Interviewer: An arginine on a target loop sits among aromatic, aliphatic and acidic side chains of a 94-residue minibinder. The target is a nuclear transport factor 2 family protein from Actinomycetes.

Its sequence is: MATDLNPEEIPALWCRMWNEDASLAHRLLTADGRQWSGTKPGLDPLIGPADAEAFIAKYQREVGNKFVPRTFVIDGTDRLAFTWDVTRRDGVVITGADLFVLTGGKVSRNWTIPSPDGRSELADGPGAGDLDREELRVLAKDAHPWHGELVLDPVRQTIAGTWSDGERGGIAVLVAVDGRVDREWVVPGTRPLP

The starting binder is: SDDYEVEVEISDDGIIIRAGDVVVYIGPLDDDASLFVDVEDDDLIVIIYMGFGSEEASVDIDLDDEDDKLERVIHYDDGKFIAVGPANSNLPLN

Structure prediction before any mutation:
Amino acid sequence: MATDLNPEEIPALWCRMWNEDASLAHRLLTADGRQWSGTKPGLDPLIGPADAEAFIAKYQREVGNKFVPRTFVIDGTDRLAFTWDVTRRDGVVITGADLFVLTGGKVSRNWTIPSPDGRSELADGPGAGDLDREELRVLAKDAHPWHGELVLDPVRQTIAGTWSDGERGGIAVLVAVDGRVDREWVVPGTRPLP
Amino acid sequence: SDDYEVEVEISDDGIIIRAGDVVVYIGPLDDDASLFVDVEDDDLIVIIYMGFGSEEASVDIDLDDEDDKLERVIHYDDGKFIAVGPANSNLPLN
Repeated sequence: MATDLNPEEIPALWCRMWNEDASLAHRLLTADGRQWSGTKPGLDPLIGPADAEAFIAKYQREVGNKFVPRTFVIDGTDRLAFTWDVTRRDGVVITGADLFVLTGGKVSRNWTIPSPDGRSELADGPGAGDLDREELRVLAKDAHPWHGELVLDPVRQTIAGTWSDGERGGIAVLVAVDGRVDREWVVPGTRPLP
Repeated sequence: SDDYEVEVEISDDGIIIRAGDVVVYIGPLDDDASLFVDVEDDDLIVIIYMGFGSEEASVDIDLDDEDDKLERVIHYDDGKFIAVGPANSNLPLN
């Protein structure tokens, strides 16, 4: 039985959860869902939607960052990533990325990293071309020390993954054009990847 | 709902923010730091940013809630903090 959520709907709902409606955690996260931020430890102890809802409601009050999704990387029904811009209360815009593992149509694992370099022009997709999923995987397999399985989107010709250099974890997004990597955006965190 | 005025006082010793009967004290900021202060819906919001990064520290105080005015300190970096407390017990001499 498929869930009510299409993976393509998750980026907008995830941003709405962080922006204005923390109760969406119950629609979006599995009971044992876990999150990790590349820059701060606050998400580490949270397990499942109730913990996430409490944390996110506090974040909305205290920080009030406003997220908008940009580039999607959708891989079937079990993995996705997206890049986003966040606007700080003082008007400064930062680009970042989120990557998700889905279980039963809900987020069971999440990695999120804001860029330390502000807004990035490299985060834009989609790409162009006709590589299939396996061809995208081969194109990207050696680009970074990938931590887990890649997120591979033949429709958008985009690729994302988590990577680890042994000290810190990160996310990278690659945009393919005519069978080659046209743009690559690498977002390092400051903390080890779990 | 009441309209609260925010007073910000900057000195060599740091930054003092007053709204209602609350005072917030912040030590001197680094050159690449910036401060956001506002009152929204009777909440005093104070955020410290570093460069183009995300927030380094934040506090949100409901100015109508006595429990939010209790003294507390948020340590956000080595030797750096935001201190919050009731204005009548913690007003510094400037």

How do they meet?

Designer: That arginine is the target's Arg89, contacted by the binder's Phe36, Glu40, Ile45, Ile47 and Tyr49. All structures and binding effects here come from computation, and none is an experimental result.

Interviewer: Each swap is made in the binder, on the best design so far. What does Asp60Phe do?

Designer: Asp60, on strand 6, lies against the target's helical Arg61 and Glu62, forming a salt bridge with Arg61. The swap is expected to enhance affinity and is kept. Phenylalanine touches both residues, while binder Ser58 leaves Glu62. Removing a negative charge beside that glutamate may outweigh the lost bridge.

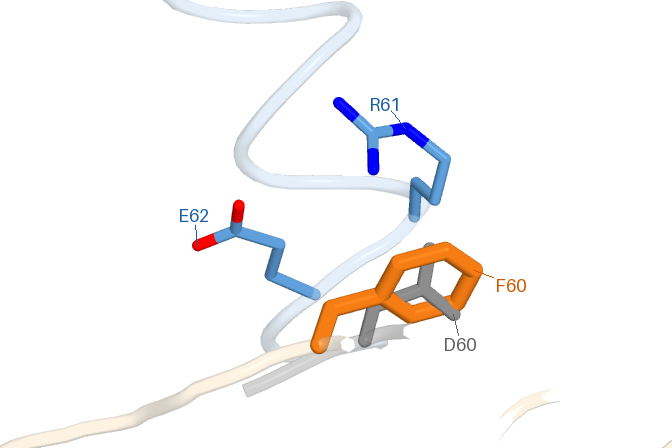
Asp60Phe beside target Arg61 and Glu62, with the old side chain gray, the new one orange and target residues blue. Dashes in these pictures mark polar contacts in a single prediction; a bond that most other predictions lack is treated as absent in the text.

Interviewer: And Phe36Trp with Ile45Trp?

Designer: From strands 4 and 5, both touch target Arg89, and Phe36 also meets target Asp90. The pair is expected to reduce affinity sharply and is dropped. No reliable binding arrangement emerges, perhaps because two tryptophans crowd the arginine.

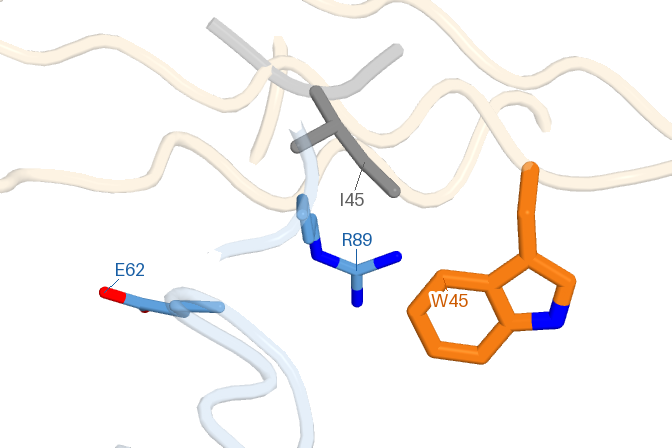
Ile45Trp laid onto the earlier pose, with target Glu62 and Arg89.

Interviewer: What about Tyr49Ile?

Designer: Tyr49, on strand 5, rests against target Arg88 and Asp90 and hydrogen-bonds to the Arg89 backbone. A large reduction in affinity is expected, so tyrosine stays. The binder's placement becomes uncertain, plausibly because isoleucine lacks both the reach and the hydroxyl.

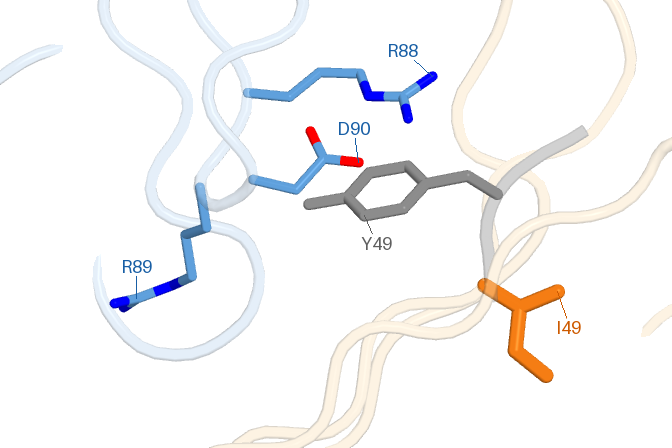
Tyr49Ile laid onto the earlier pose, with target Arg88, Arg89 and Asp90.

Interviewer: How does Ser34Tyr fare?

Designer: Ser34, on strand 4, only grazes target Arg88 and Asp90. Tyrosine is expected to reduce affinity greatly and is rejected. The model finds no convincing fit, suggesting too little room for a ring.

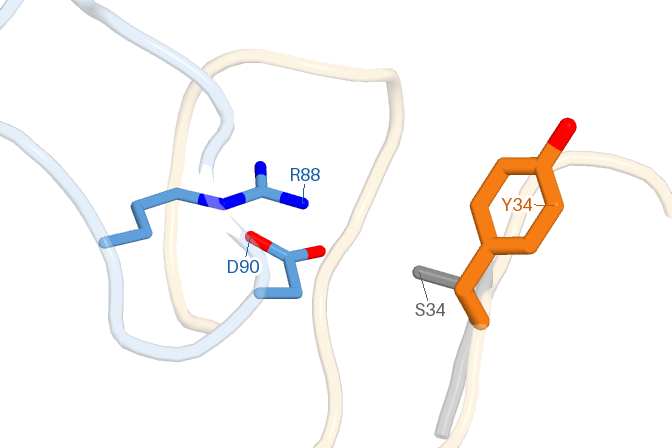
Ser34Tyr laid onto the earlier pose, with target Arg88 and Asp90.

Interviewer: And Phe52Leu with Ser54Met?

Designer: In the binder's loop, Phe52 touches target Asp117 and Gly118, sharing a backbone hydrogen bond with the latter, while Ser54 meets target Pro114. This design is expected to enhance affinity, and both swaps carry forward. Leu52 retains that bond and the Asp117 contact, and Met54 reaches target Ile94 as well as Pro114. Added hydrophobic contact may help, though neither swap is isolated.

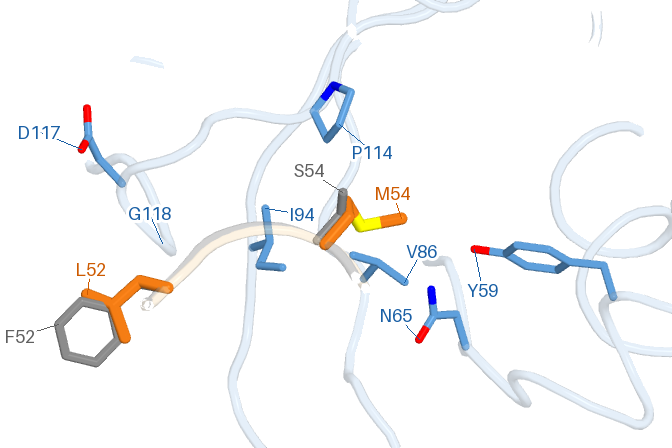
Phe52Leu and Ser54Met near target Ile94, Pro114, Asp117 and Gly118.

Interviewer: What of Gly51Lys with Leu52Ser?

Designer: In that loop, Gly51's backbone hydrogen-bonds to target Arg88, and Leu52 engages target Asp117 and Gly118. Affinity is expected to stay about level, and neither is kept. Lys51 merely brushes target Arg88 and Val92, but binder Met50's backbone picks up an Arg88 bond, possibly compensating. Ser52 preserves leucine's contacts.

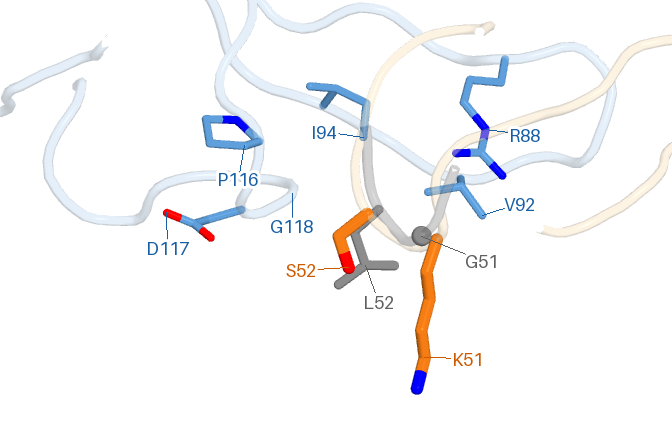
Gly51Lys and Leu52Ser near target Arg88, Val92, Asp117 and Gly118.

Interviewer: Tyr49Gln together with Glu55Asn?

Designer: Tyr49 holds the target's Arg89 loop. Glu55, in the binder's loop, hydrogen-bonds to target Tyr59 and Asn65 and touches Tyr59 and Val63. These swaps are expected to reduce affinity steeply and are discarded. No dependable complex results. Losing the ring could explain it, but either swap may contribute.

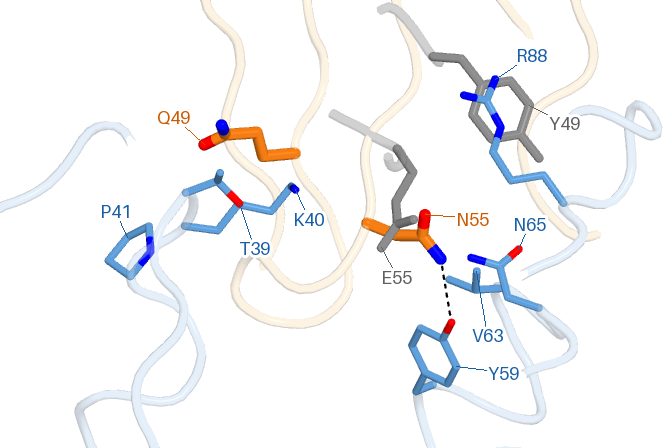
Tyr49Gln and Glu55Asn near target Tyr59, Val63, Asn65 and Arg88.

Interviewer: And Leu52Val alone?

Designer: Leu52 leans on target Asp117 and bonds to Gly118's backbone. Little change in affinity is expected, so leucine remains. Valine loses the bond but touches target Val92, Asp117 and Gly118, perhaps an even trade.

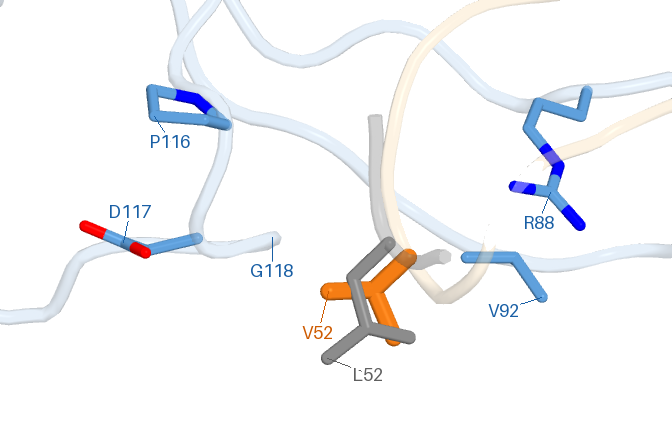
Leu52Val near target Val92, Asp117 and Gly118.

Interviewer: What happens with Leu52Phe and Phe60Ile?

Designer: Leu52 sits at target Asp117 and Gly118, and Phe60 at target Arg61 and Glu62. The combination is expected to reduce affinity heavily and is set aside. Ile60 keeps both neighbours, but Phe52 only skims the target. Binder Met54 gains contacts, while binder Glu55 loses its links to target Val63 and Asn65 and its bond to Tyr59. A rearranged loop may be responsible, though neither swap can be singled out.

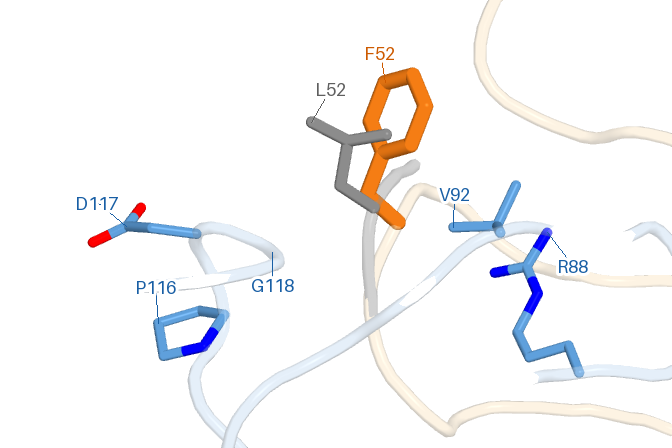
Leu52Phe near target Arg88, Val92, Asp117 and Gly118.

Interviewer: How about Phe36Ile?

Designer: Phe36 lies against target Arg89 and Asp90. Isoleucine is expected to reduce affinity greatly, so the ring stays. It touches the same residues, leaving the loss unexplained by contacts alone. A flat face may suit arginine better than a branched chain does.

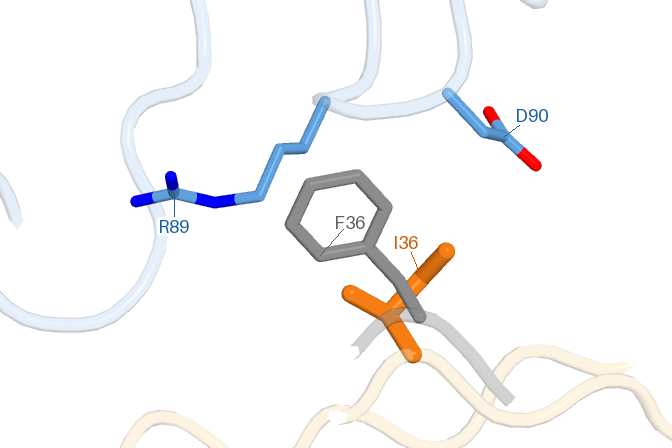
Phe36Ile beside target Arg89 and Asp90.

Interviewer: And Phe36Tyr with Met50Asp?

Designer: Phe36 has those same partners, and Met50, on strand 5, scarcely reaches target Arg88. The pair is expected to reduce affinity and is not adopted. Tyr36 keeps its contacts and Asp50 forms a salt bridge with target Lys40, but binder Tyr49 and Gly51 lose their hydrogen bonds to the target. The new bridge may pull the binder out of position.

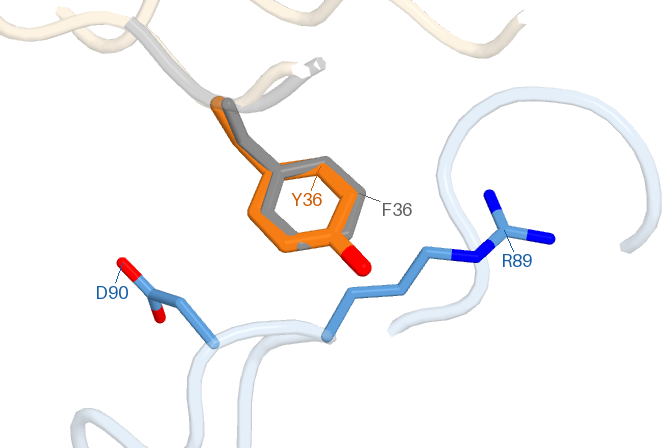
Phe36Tyr beside target Arg89 and Asp90.

Interviewer: What does Glu55Ile do?

Designer: Glu55 bonds to target Tyr59 and Asn65 and touches Val63. Expected affinity hardly moves, and glutamate is retained. Isoleucine keeps only Val63, but binder Met54 trades target Ile94 for Phe67 and a backbone bond to Asn65, which may compensate.

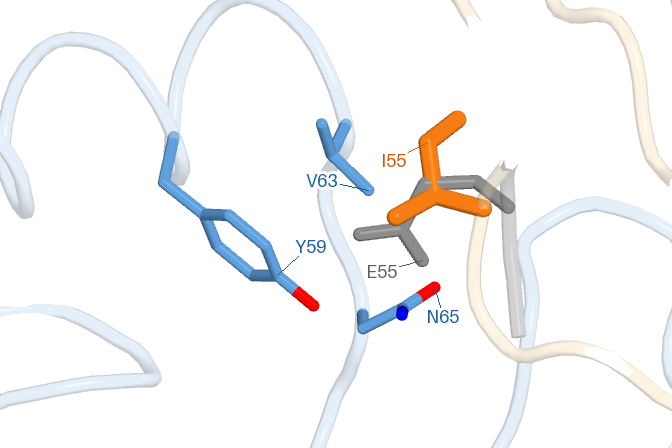
Glu55Ile near target Tyr59, Val63 and Asn65.

Interviewer: Ile47Val with Phe60Ser?

Designer: Ile47, on strand 5, contacts target Val63 and Arg89, while Phe60 meets target Arg61 and Glu62. This design is expected to leave affinity roughly unchanged and is not carried forward. Val47 makes only light contact, Ser60 touches Glu62, and binder Ser58 hydrogen-bonds to it. Position 60 apparently can do without a ring.

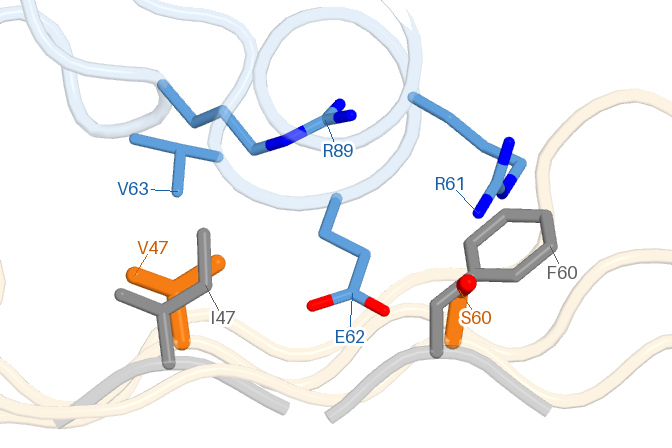
Ile47Val and Phe60Ser near target Arg61, Glu62, Val63 and Arg89.

Interviewer: And Tyr49Glu?

Designer: Tyr49 spans target Arg88 to Asp90. Glutamate is expected to reduce affinity severely and is rejected. The binder has no trustworthy placement, suggesting that a charge cannot replace the ring and hydroxyl, even near arginines.

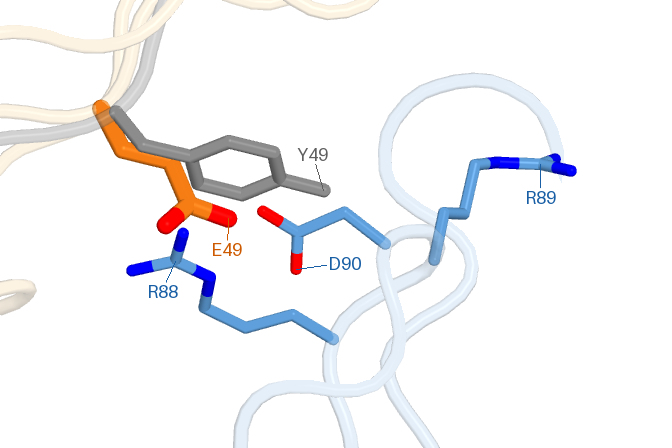
Tyr49Glu laid onto the earlier pose, with target Arg88, Arg89 and Asp90.

Interviewer: What about Ser34Phe with Gly53Met?

Designer: Ser34 lightly meets target Arg88 and Asp90, and the backbone of loop residue Gly53 bonds to Arg88. A steep reduction in affinity is expected, so both are dropped. The complex is left uncertain, and added bulk at either position could crowd Arg88.

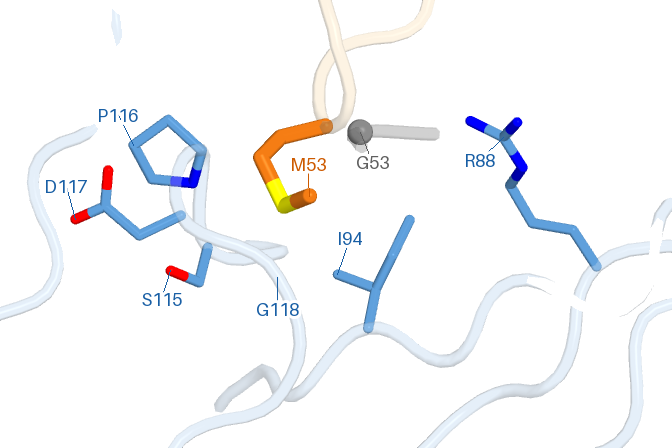
Gly53Met near target Arg88, Ile94 and Asp117.

Interviewer: And Ser34Thr?

Designer: Ser34 sits at the fringe of target Arg88 and Asp90. Affinity is expected to hold steady, and serine stays. Threonine touches them just as lightly, probably being small enough to fit.

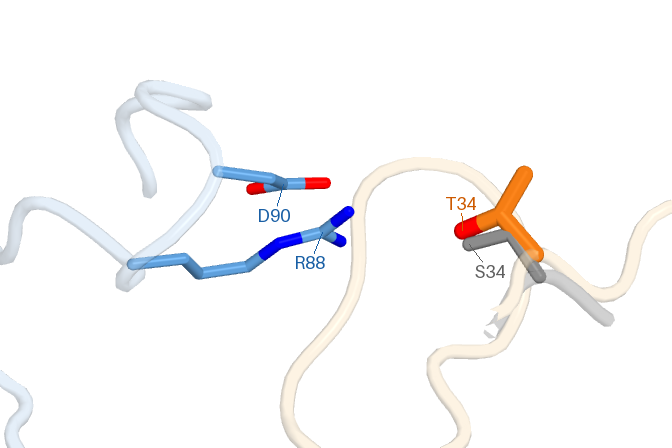
Ser34Thr beside target Arg88 and Asp90.

Interviewer: How does Met54Val with Glu56Arg fare?

Designer: Met54 rests on target Ile94 and Pro114. Glu56, on strand 6, holds target Lys40 through a salt bridge and a backbone hydrogen bond. The swaps are expected to reduce affinity sharply and are discarded. No credible arrangement emerges. Arginine may repel Lys40, and valine may fall short of Ile94.

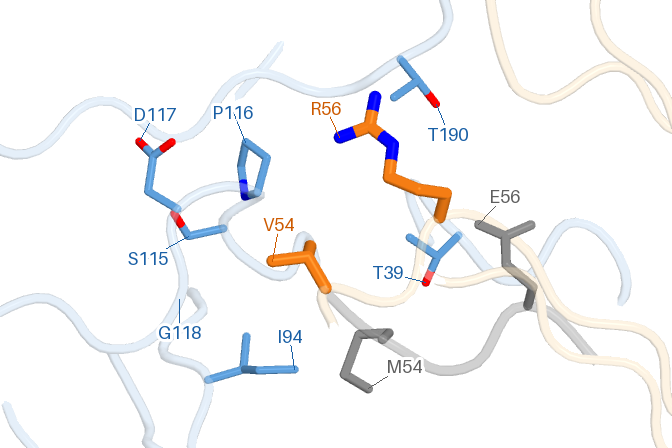
Met54Val and Glu56Arg near target Thr39, Ile94 and Pro116.

Interviewer: Which design is best overall?

Designer: The one carrying Asp60Phe, Phe52Leu and Ser54Met. Together they are expected to enhance affinity greatly over the start, and the interface is confidently predicted.

Its sequence is: SDDYEVEVEISDDGIIIRAGDVVVYIGPLDDDASLFVDVEDDDLIVIIYMGLGMEEASVFIDLDDEDDKLERVIHYDDGKFIAVGPANSNLPLN

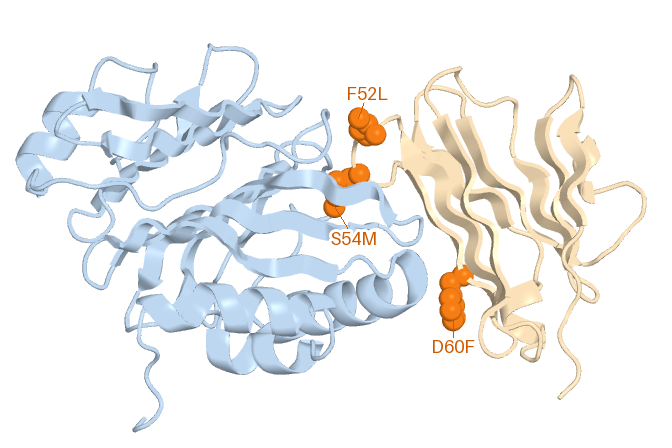
The final complex, with the target pale blue, the binder pale orange and the side chains from Asp60Phe, Phe52Leu and Ser54Met as orange spheres.

Interviewer: What does this target want from a binder?

Designer: The predictions favor the binder's aromatic Phe36 and Tyr49 against the target loop from Arg88 to Asp90, with binder Glu40, Ile45 and Ile47 around Arg89. They favor a small side chain at binder position 34 and suggest avoiding aspartate at 60. Paired swaps point, less firmly, to glycine at 53, methionine at 54 and an acid at 56 facing target Lys40. Binder positions 47, 51, 52 and 55 tolerate some variation. For predicted affinity, avoid stripping the rings from 36 and 49 or adding bulk beside the target's Arg88 and Arg89.